# Tuning a minibinder against Chitinophaga immunity protein 51

Target, immunity protein 51 of a Chitinophaga polymorphic toxin system (possibly one domain of it): MKTRLIEVPKDKEAEYALDYNEATEDQLIRIYLTSPEFIELWNIGFFNELNEMTGAMIDDFEDAKIVEKEDLENILDSDVFNMPVSNDILDRLKVLFQEALERGTGVYFFF

Starting minibinder, 63 residues: MTAAQREERDAFNRPEMLARLEQLRQELIVQGRQLGSGSPAALRRFRITLIRYRALEARLAAQ

This is the structural model for those sequences.
């Protein structure tokens, strides 16, 4: 099964570890996307909106990240999480972005 | 993602990553032909595609 993860390091030490490919599972808050969830988010333009807002190059088969405080704030102030989806994935993703902002870390995409 | 998970993911995805690398290579050829227009947009598209190509190439080479 194709693995698509979105993760938030729990603190700056965890973020450093993730950047150096040394993170452990307990350092990370993660959401696993199923293929249907990924396809729906892709088709509604969720990742395209994130890329337009931040300059991140989020794409399938790529690693990307959103780590600037201003970018996280702009995303959370936007309507991107109000897009129509058939499940609760956008609510769960909003919580993940809130965690990154509160913890002073970032949101990491491993597609 | 842990180091072990990254290795496992990239090994699983290798055929699709190779196909995407070829797709990006073809896009570079097409976009390169468009650079003669002098368009800033054409140059930006080419540079973005090149960045993606080199990043994917490096990830495949690390396997």

The site includes an acidic stretch of the target, Asp59 to Asp63, with Phe61 in the middle. Both binder helices face it, while the binder's N-terminal end reaches target Leu5, Glu25, Arg30 and Phe110. All structures and binding changes here are computational predictions, not observations. Each variant is built on the template, meaning the best design so far.

## The arginines facing target Asp59 and Asp63

The first variant changes arginine 9 to methionine and isoleucine 51 to valine. Against the template, it loses heavily on predicted affinity. Binder Arg9 forms a salt bridge with target Asp63, whereas Ile51 only grazes target Met57, and the variant has no reliable bound structure. The missing charge is the likelier cause, though the pair cannot establish that.

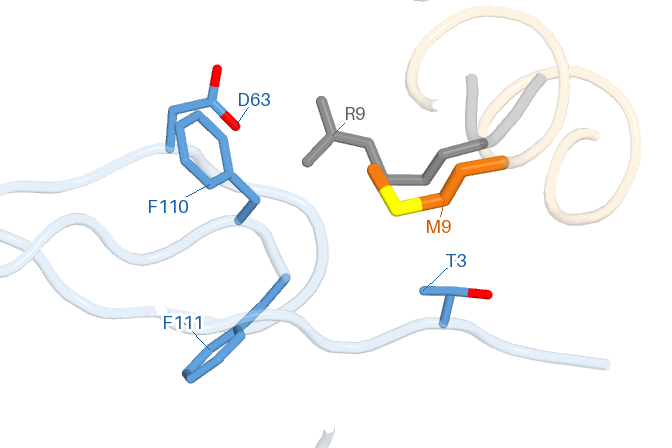
Arginine 9 to methionine, with the old side chain gray, the new one orange, and target Thr3, Asp63, Phe110 and Phe111 blue. Only one of the repeated predictions is pictured each time, with dashes for its possible hydrogen bonds; the discussion ignores those that don't recur across predictions.

With arginine 6 to serine and arginine 52 to methionine, modelled binding is far inferior to the template's. Binder Arg6 pairs with target Asp63, hydrogen-bonds to target Asn21 and rests against target Phe110, while binder Arg52 pairs with target Asp59. Neither neutral replacement can form a salt bridge, and the binder's placement becomes uncertain.

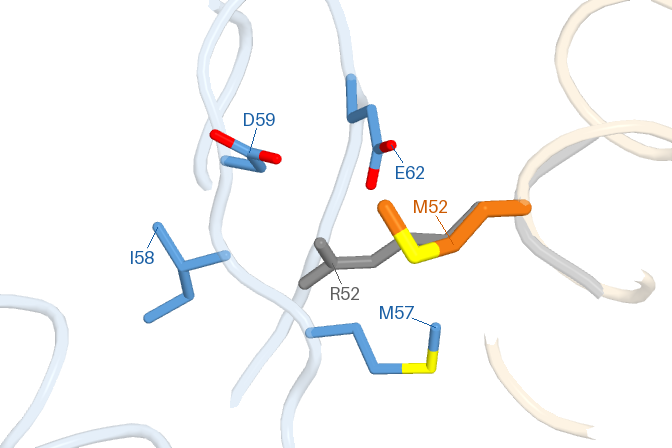
Arginine 52 to methionine, overlaid on the template's pose, with target Met57, Ile58, Asp59 and Glu62.

## Around target Arg30 and Phe61

Given glutamine 5 to glutamate and leucine 56 to serine, the binder is expected to outbind the template. At binder position 5, a hydrogen bond to target Arg30 becomes a salt bridge, which may outweigh repulsion from nearby target Glu7 and Glu25. Position 56 goes from brushing target Phe61 to brushing target Glu62, and binder Arg20 now also leans on that glutamate. Neither change is tested alone, and both enter the template.

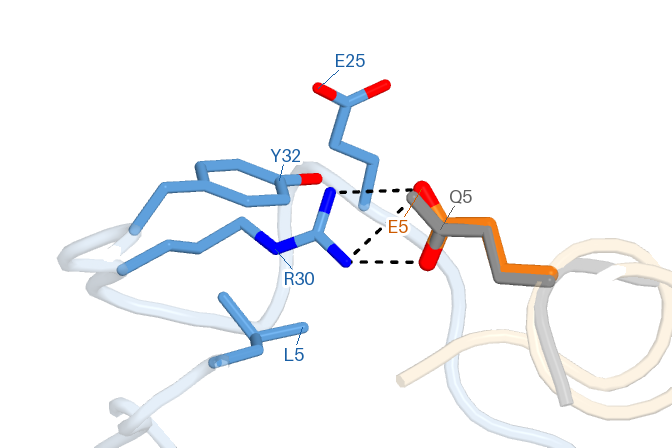
Glutamine 5 to glutamate, with target Leu5, Glu25, Arg30 and Tyr32.

Next come phenylalanine 12 to serine and arginine 59 to tyrosine. Predicted verdict: a large loss. Binder Phe12 lies against target Met1 and Lys2, but serine hardly reaches the methionine. Tyrosine gives up binder Arg59's salt bridge to target Asp63 and its hydrogen bond to the backbone of target Phe61. Binder Arg20 also lets go of target Glu62, so the damage could have several sources.

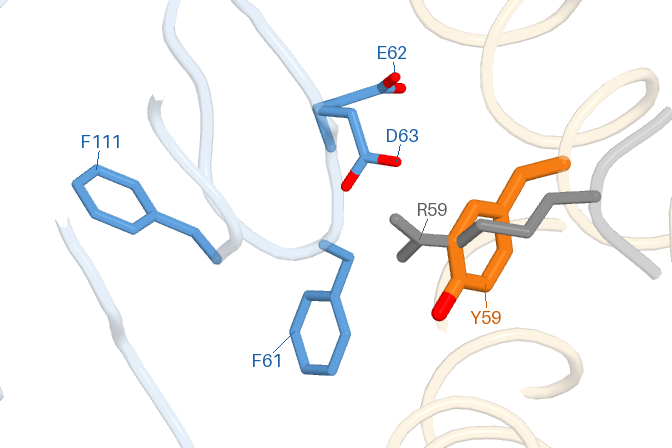
Arginine 59 to tyrosine, with target Phe61, Glu62, Asp63 and Phe111.

## Along the acidic stretch

The short version for arginine 9 to proline: much worse predicted binding. No dependable pose emerges. Proline cannot pair with target Asp63, and because it lacks a backbone NH, it probably disturbs the binder's first helix too.

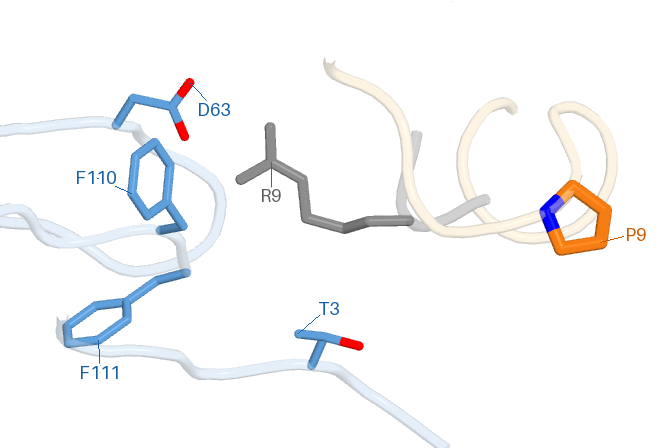
Arginine 9 to proline, overlaid on the template's pose, with target Thr3, Asp63, Phe110 and Phe111.

The variant with arginine 6 to valine and arginine 52 to tyrosine is predicted to perform far worse than the template. It cannot be placed reliably on the target. These replacements differ in shape from the earlier serine and methionine but remove the same charges, which points to the lost salt bridges with target Asp63 and Asp59.

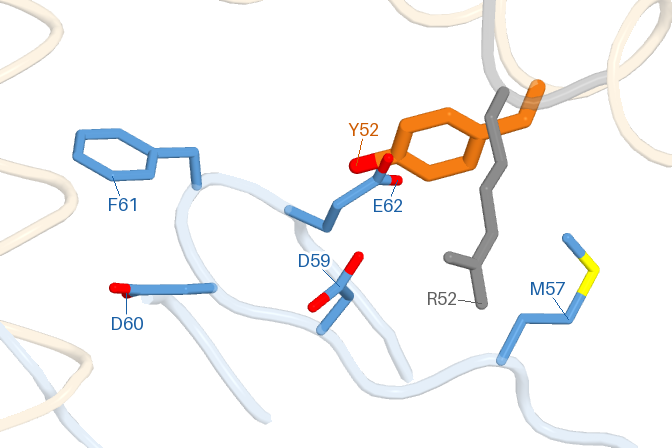
Arginine 52 to tyrosine, overlaid on the template's pose, with target Met57 and Asp59 through Glu62.

Changing arginine 20 to glutamine roughly ties with the template on computed affinity. Salt bridges to target Asp59 and Glu62 give way to packing against target Phe61. Elsewhere, binder Ser56 gains a backbone hydrogen bond to target Glu62, and binder Arg52 leaves target Met57. The gains and losses may cancel, and the template keeps Arg20.

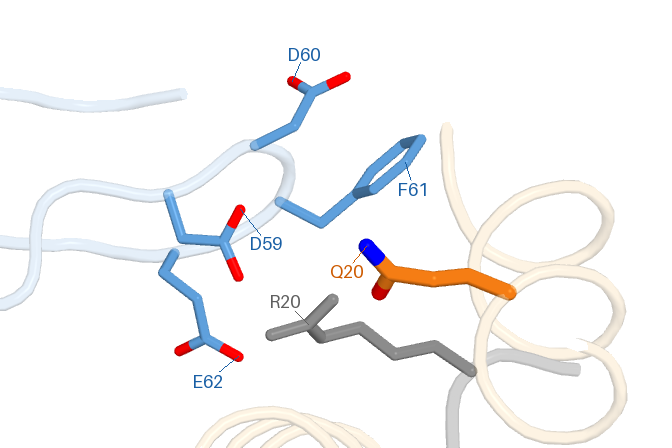
Arginine 20 to glutamine, with target Asp59, Asp60, Phe61 and Glu62.

The arginine 9 to lysine variant is set against the template, and its modelled binding is inferior. Lysine keeps the charge but loses the bridge to target Asp63. It sits instead against target Thr3 and Phe111, hydrogen-bonding to the latter's backbone, near the like charge of target Lys2. Binder Arg6 also loses its hydrogen bond to target Asn21. Taken with methionine and proline, this suggests that position 9 needs arginine's reach and guanidinium geometry.

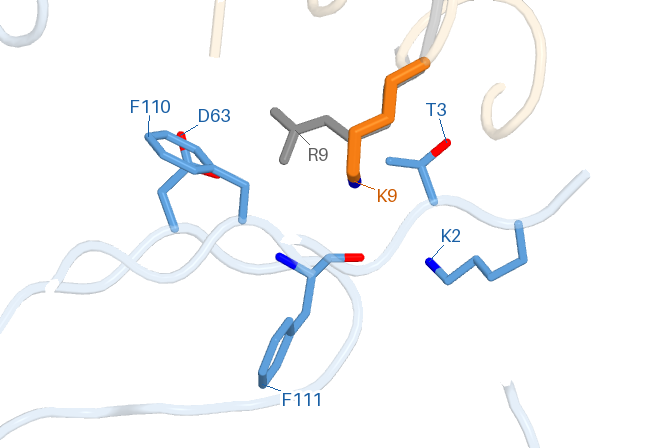
Arginine 9 to lysine, with target Lys2, Thr3, Asp63, Phe110 and Phe111.

## Both helices at the target's Phe61 loop

With glutamate 57 to glutamine and arginine 59 to serine included, the binder is predicted to outbind the template. Binder position 57 has no lasting target contact either way. Ser59 trades the arginine's links to target Phe61 and Asp63 for a hydrogen bond to target Glu62, which also gains a backbone hydrogen bond from binder Ser56. Binder Arg20 shifts from that glutamate to the backbone of target Asp60. A small polar residue may suit position 59, though Gln57 could contribute indirectly. Both changes carry forward.

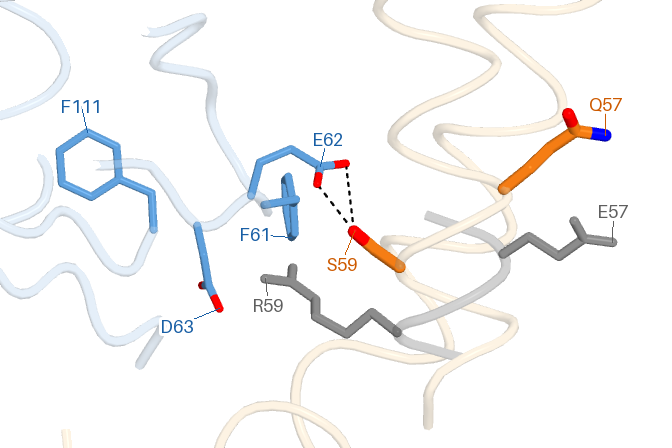
Arginine 59 to serine and glutamate 57 to glutamine, with target Phe61, Glu62, Asp63 and Phe111.

Next is asparagine 13 to leucine. Computed verdict: a large loss. Binder Asn13 rests against target Phe61, yet leucine, ordinarily a reasonable partner for an aromatic ring, leaves no trustworthy pose. The contacts don't explain why.

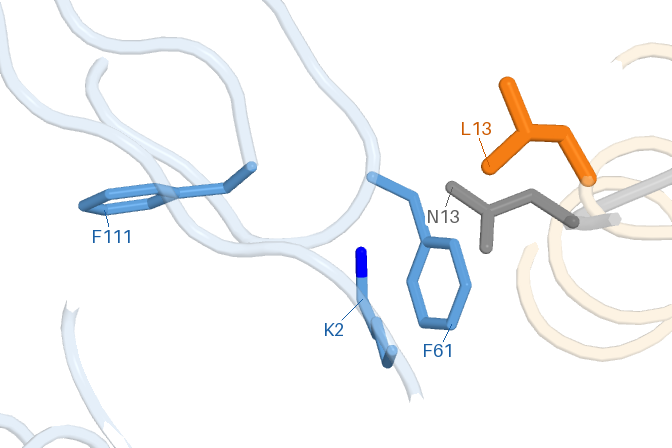
Asparagine 13 to leucine, overlaid on the template's pose, with target Lys2, Phe61 and Phe111.

The short version for arginine 52 to asparagine: much weaker predicted binding. The short, neutral side chain loses the salt bridge to target Asp59 and finds no steady replacement. Binder Ser56's backbone bond to target Glu62 goes too. This isolates position 52 and suggests that its salt bridge anchors the second helix.

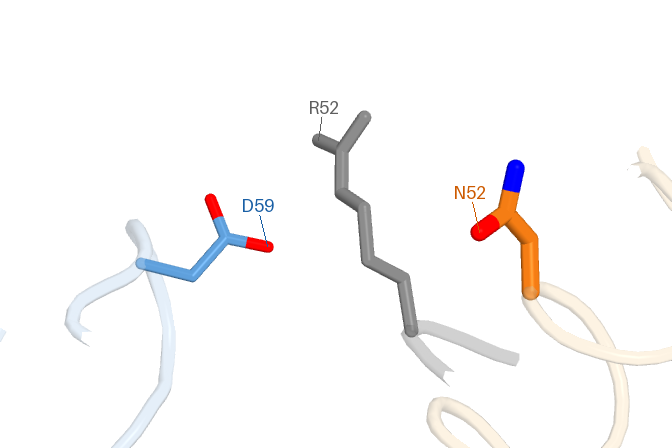
Arginine 52 to asparagine, with target Asp59.

## The first helix, from target Met1 to Phe61

The variant with alanine 3 to valine and phenylalanine 12 to leucine is modelled to perform worse than the template. Binder Val3 makes fuller contact with target Asn21, but binder Thr2 slips off target Thr24. Leu12 only skims target Met1, where the ring covered both it and target Lys2. Serine lost the same packing, so the ring probably matters, although position 12 is never changed alone.

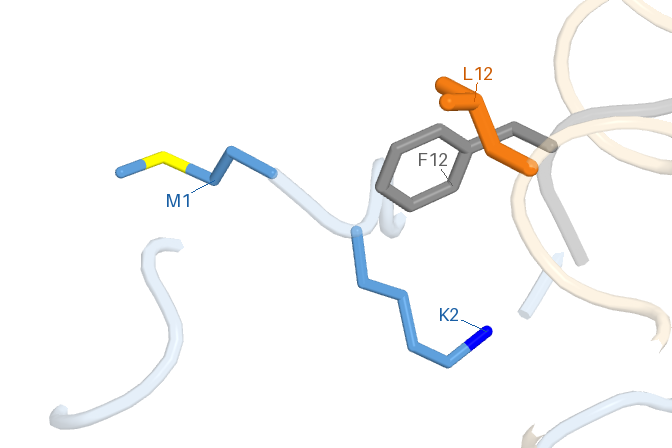
Phenylalanine 12 to leucine, with target Met1 and Lys2.

Against the template, the glutamate 16 to aspartate variant wins on predicted affinity. Both side chains lie against target Phe61 and carry the same charge, so the contacts offer no clear explanation. Asp16 joins the template.

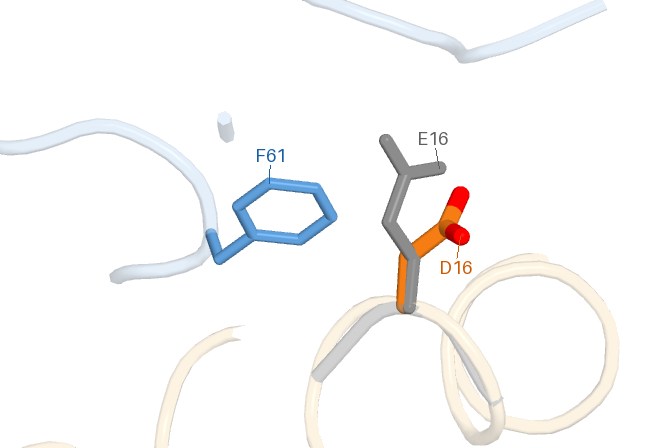
Glutamate 16 to aspartate, with target Phe61.

## Polar contacts across the site

With alanine 55 to histidine and serine 56 to glutamate, computed binding is far inferior to the template's. Binder His55 hydrogen-bonds to and presses against target Glu62, which alanine scarcely reached. Binder Glu56, however, loses the serine's backbone bond and puts a negative charge beside that same glutamate. Repulsion is a plausible cause, but the histidine cannot be cleared.

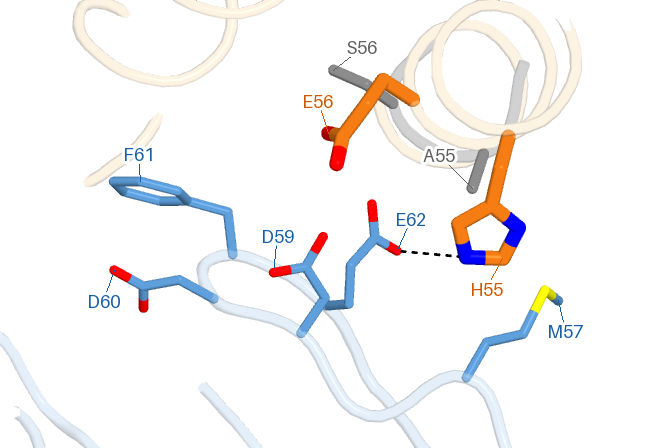
Serine 56 to glutamate and alanine 55 to histidine, with target Met57 and Asp59 through Glu62.

Given glutamate 5 to serine and asparagine 13 to serine, the binder is expected to fall far short of the template. The salt bridge to target Arg30 and position 13's packing against target Phe61 both disappear, and the binder adopts a different pose. Neither serine holds a contact, perhaps because both are too short.

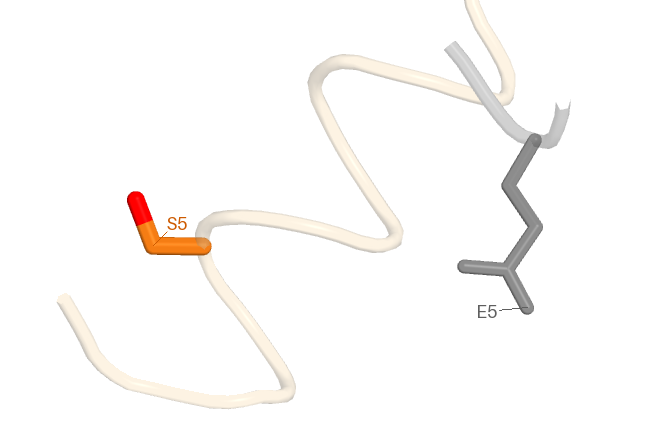
Glutamate 5 to serine, with the old binder overlaid on the new pose and no target residue near enough to draw.

Now take arginine 6 to leucine and arginine 52 to lysine. Predicted verdict: a large loss. Leucine cannot reproduce binder Arg6's polar contacts with target Asn21 and Asp63. Lysine could in principle still pair with target Asp59, but with an uncertain pose and two changes, its suitability remains open.

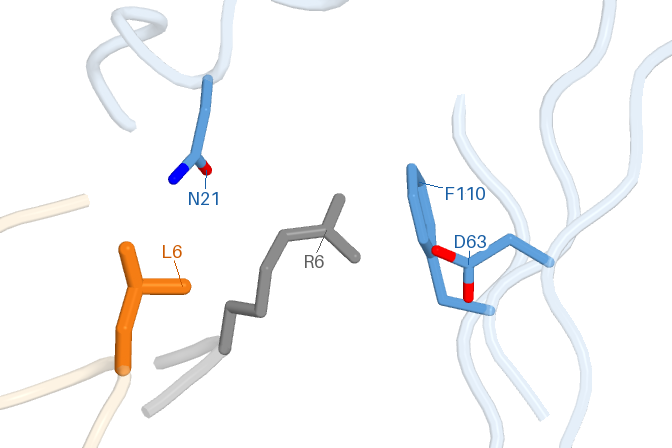
Arginine 6 to leucine, overlaid on the template's pose, with target Asn21, Asp63 and Phe110.

## The whole interface

The best design carries Glu5, Asp16, Ser56, Gln57 and Ser59. It is predicted to bind far better than the start, with a confidently modelled interface.

Final sequence: MTAAEREERDAFNRPDMLARLEQLRQELIVQGRQLGSGSPAALRRFRITLIRYRASQASLAAQ

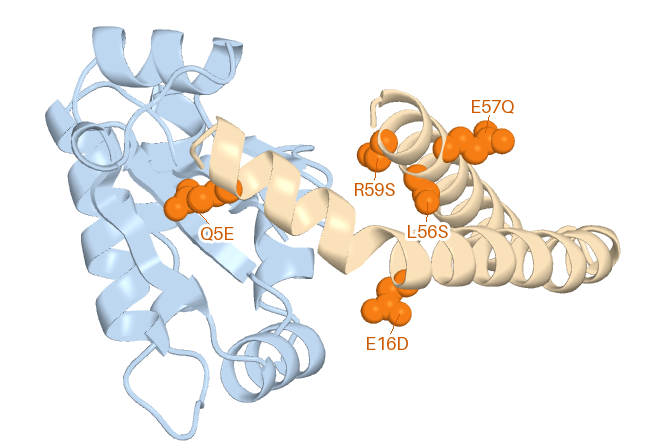
The final complex, with the target pale blue, the binder pale orange and side chains that differ from the start as orange spheres.

The predictions favor arginine at binder positions 9 and 52, facing target Asp63 and Asp59, and probably at position 6, which is only changed together with 52. Other arginines matter less: glutamine is tolerated at 20, and serine replaces arginine at 59.

On the first helix, they favor Asn13 and Asp16 against target Phe61, probably an aromatic ring at 12 against target Met1 and Lys2, and probably glutamate at 5 opposite target Arg30. On the second, paired changes suggest small polar residues at 56 and 59 beside target Glu62. They argue against replacing binder Arg9 even with lysine, neutralizing position 52, putting leucine at 13 and, more tentatively, shrinking position 12 or placing an acid at 56.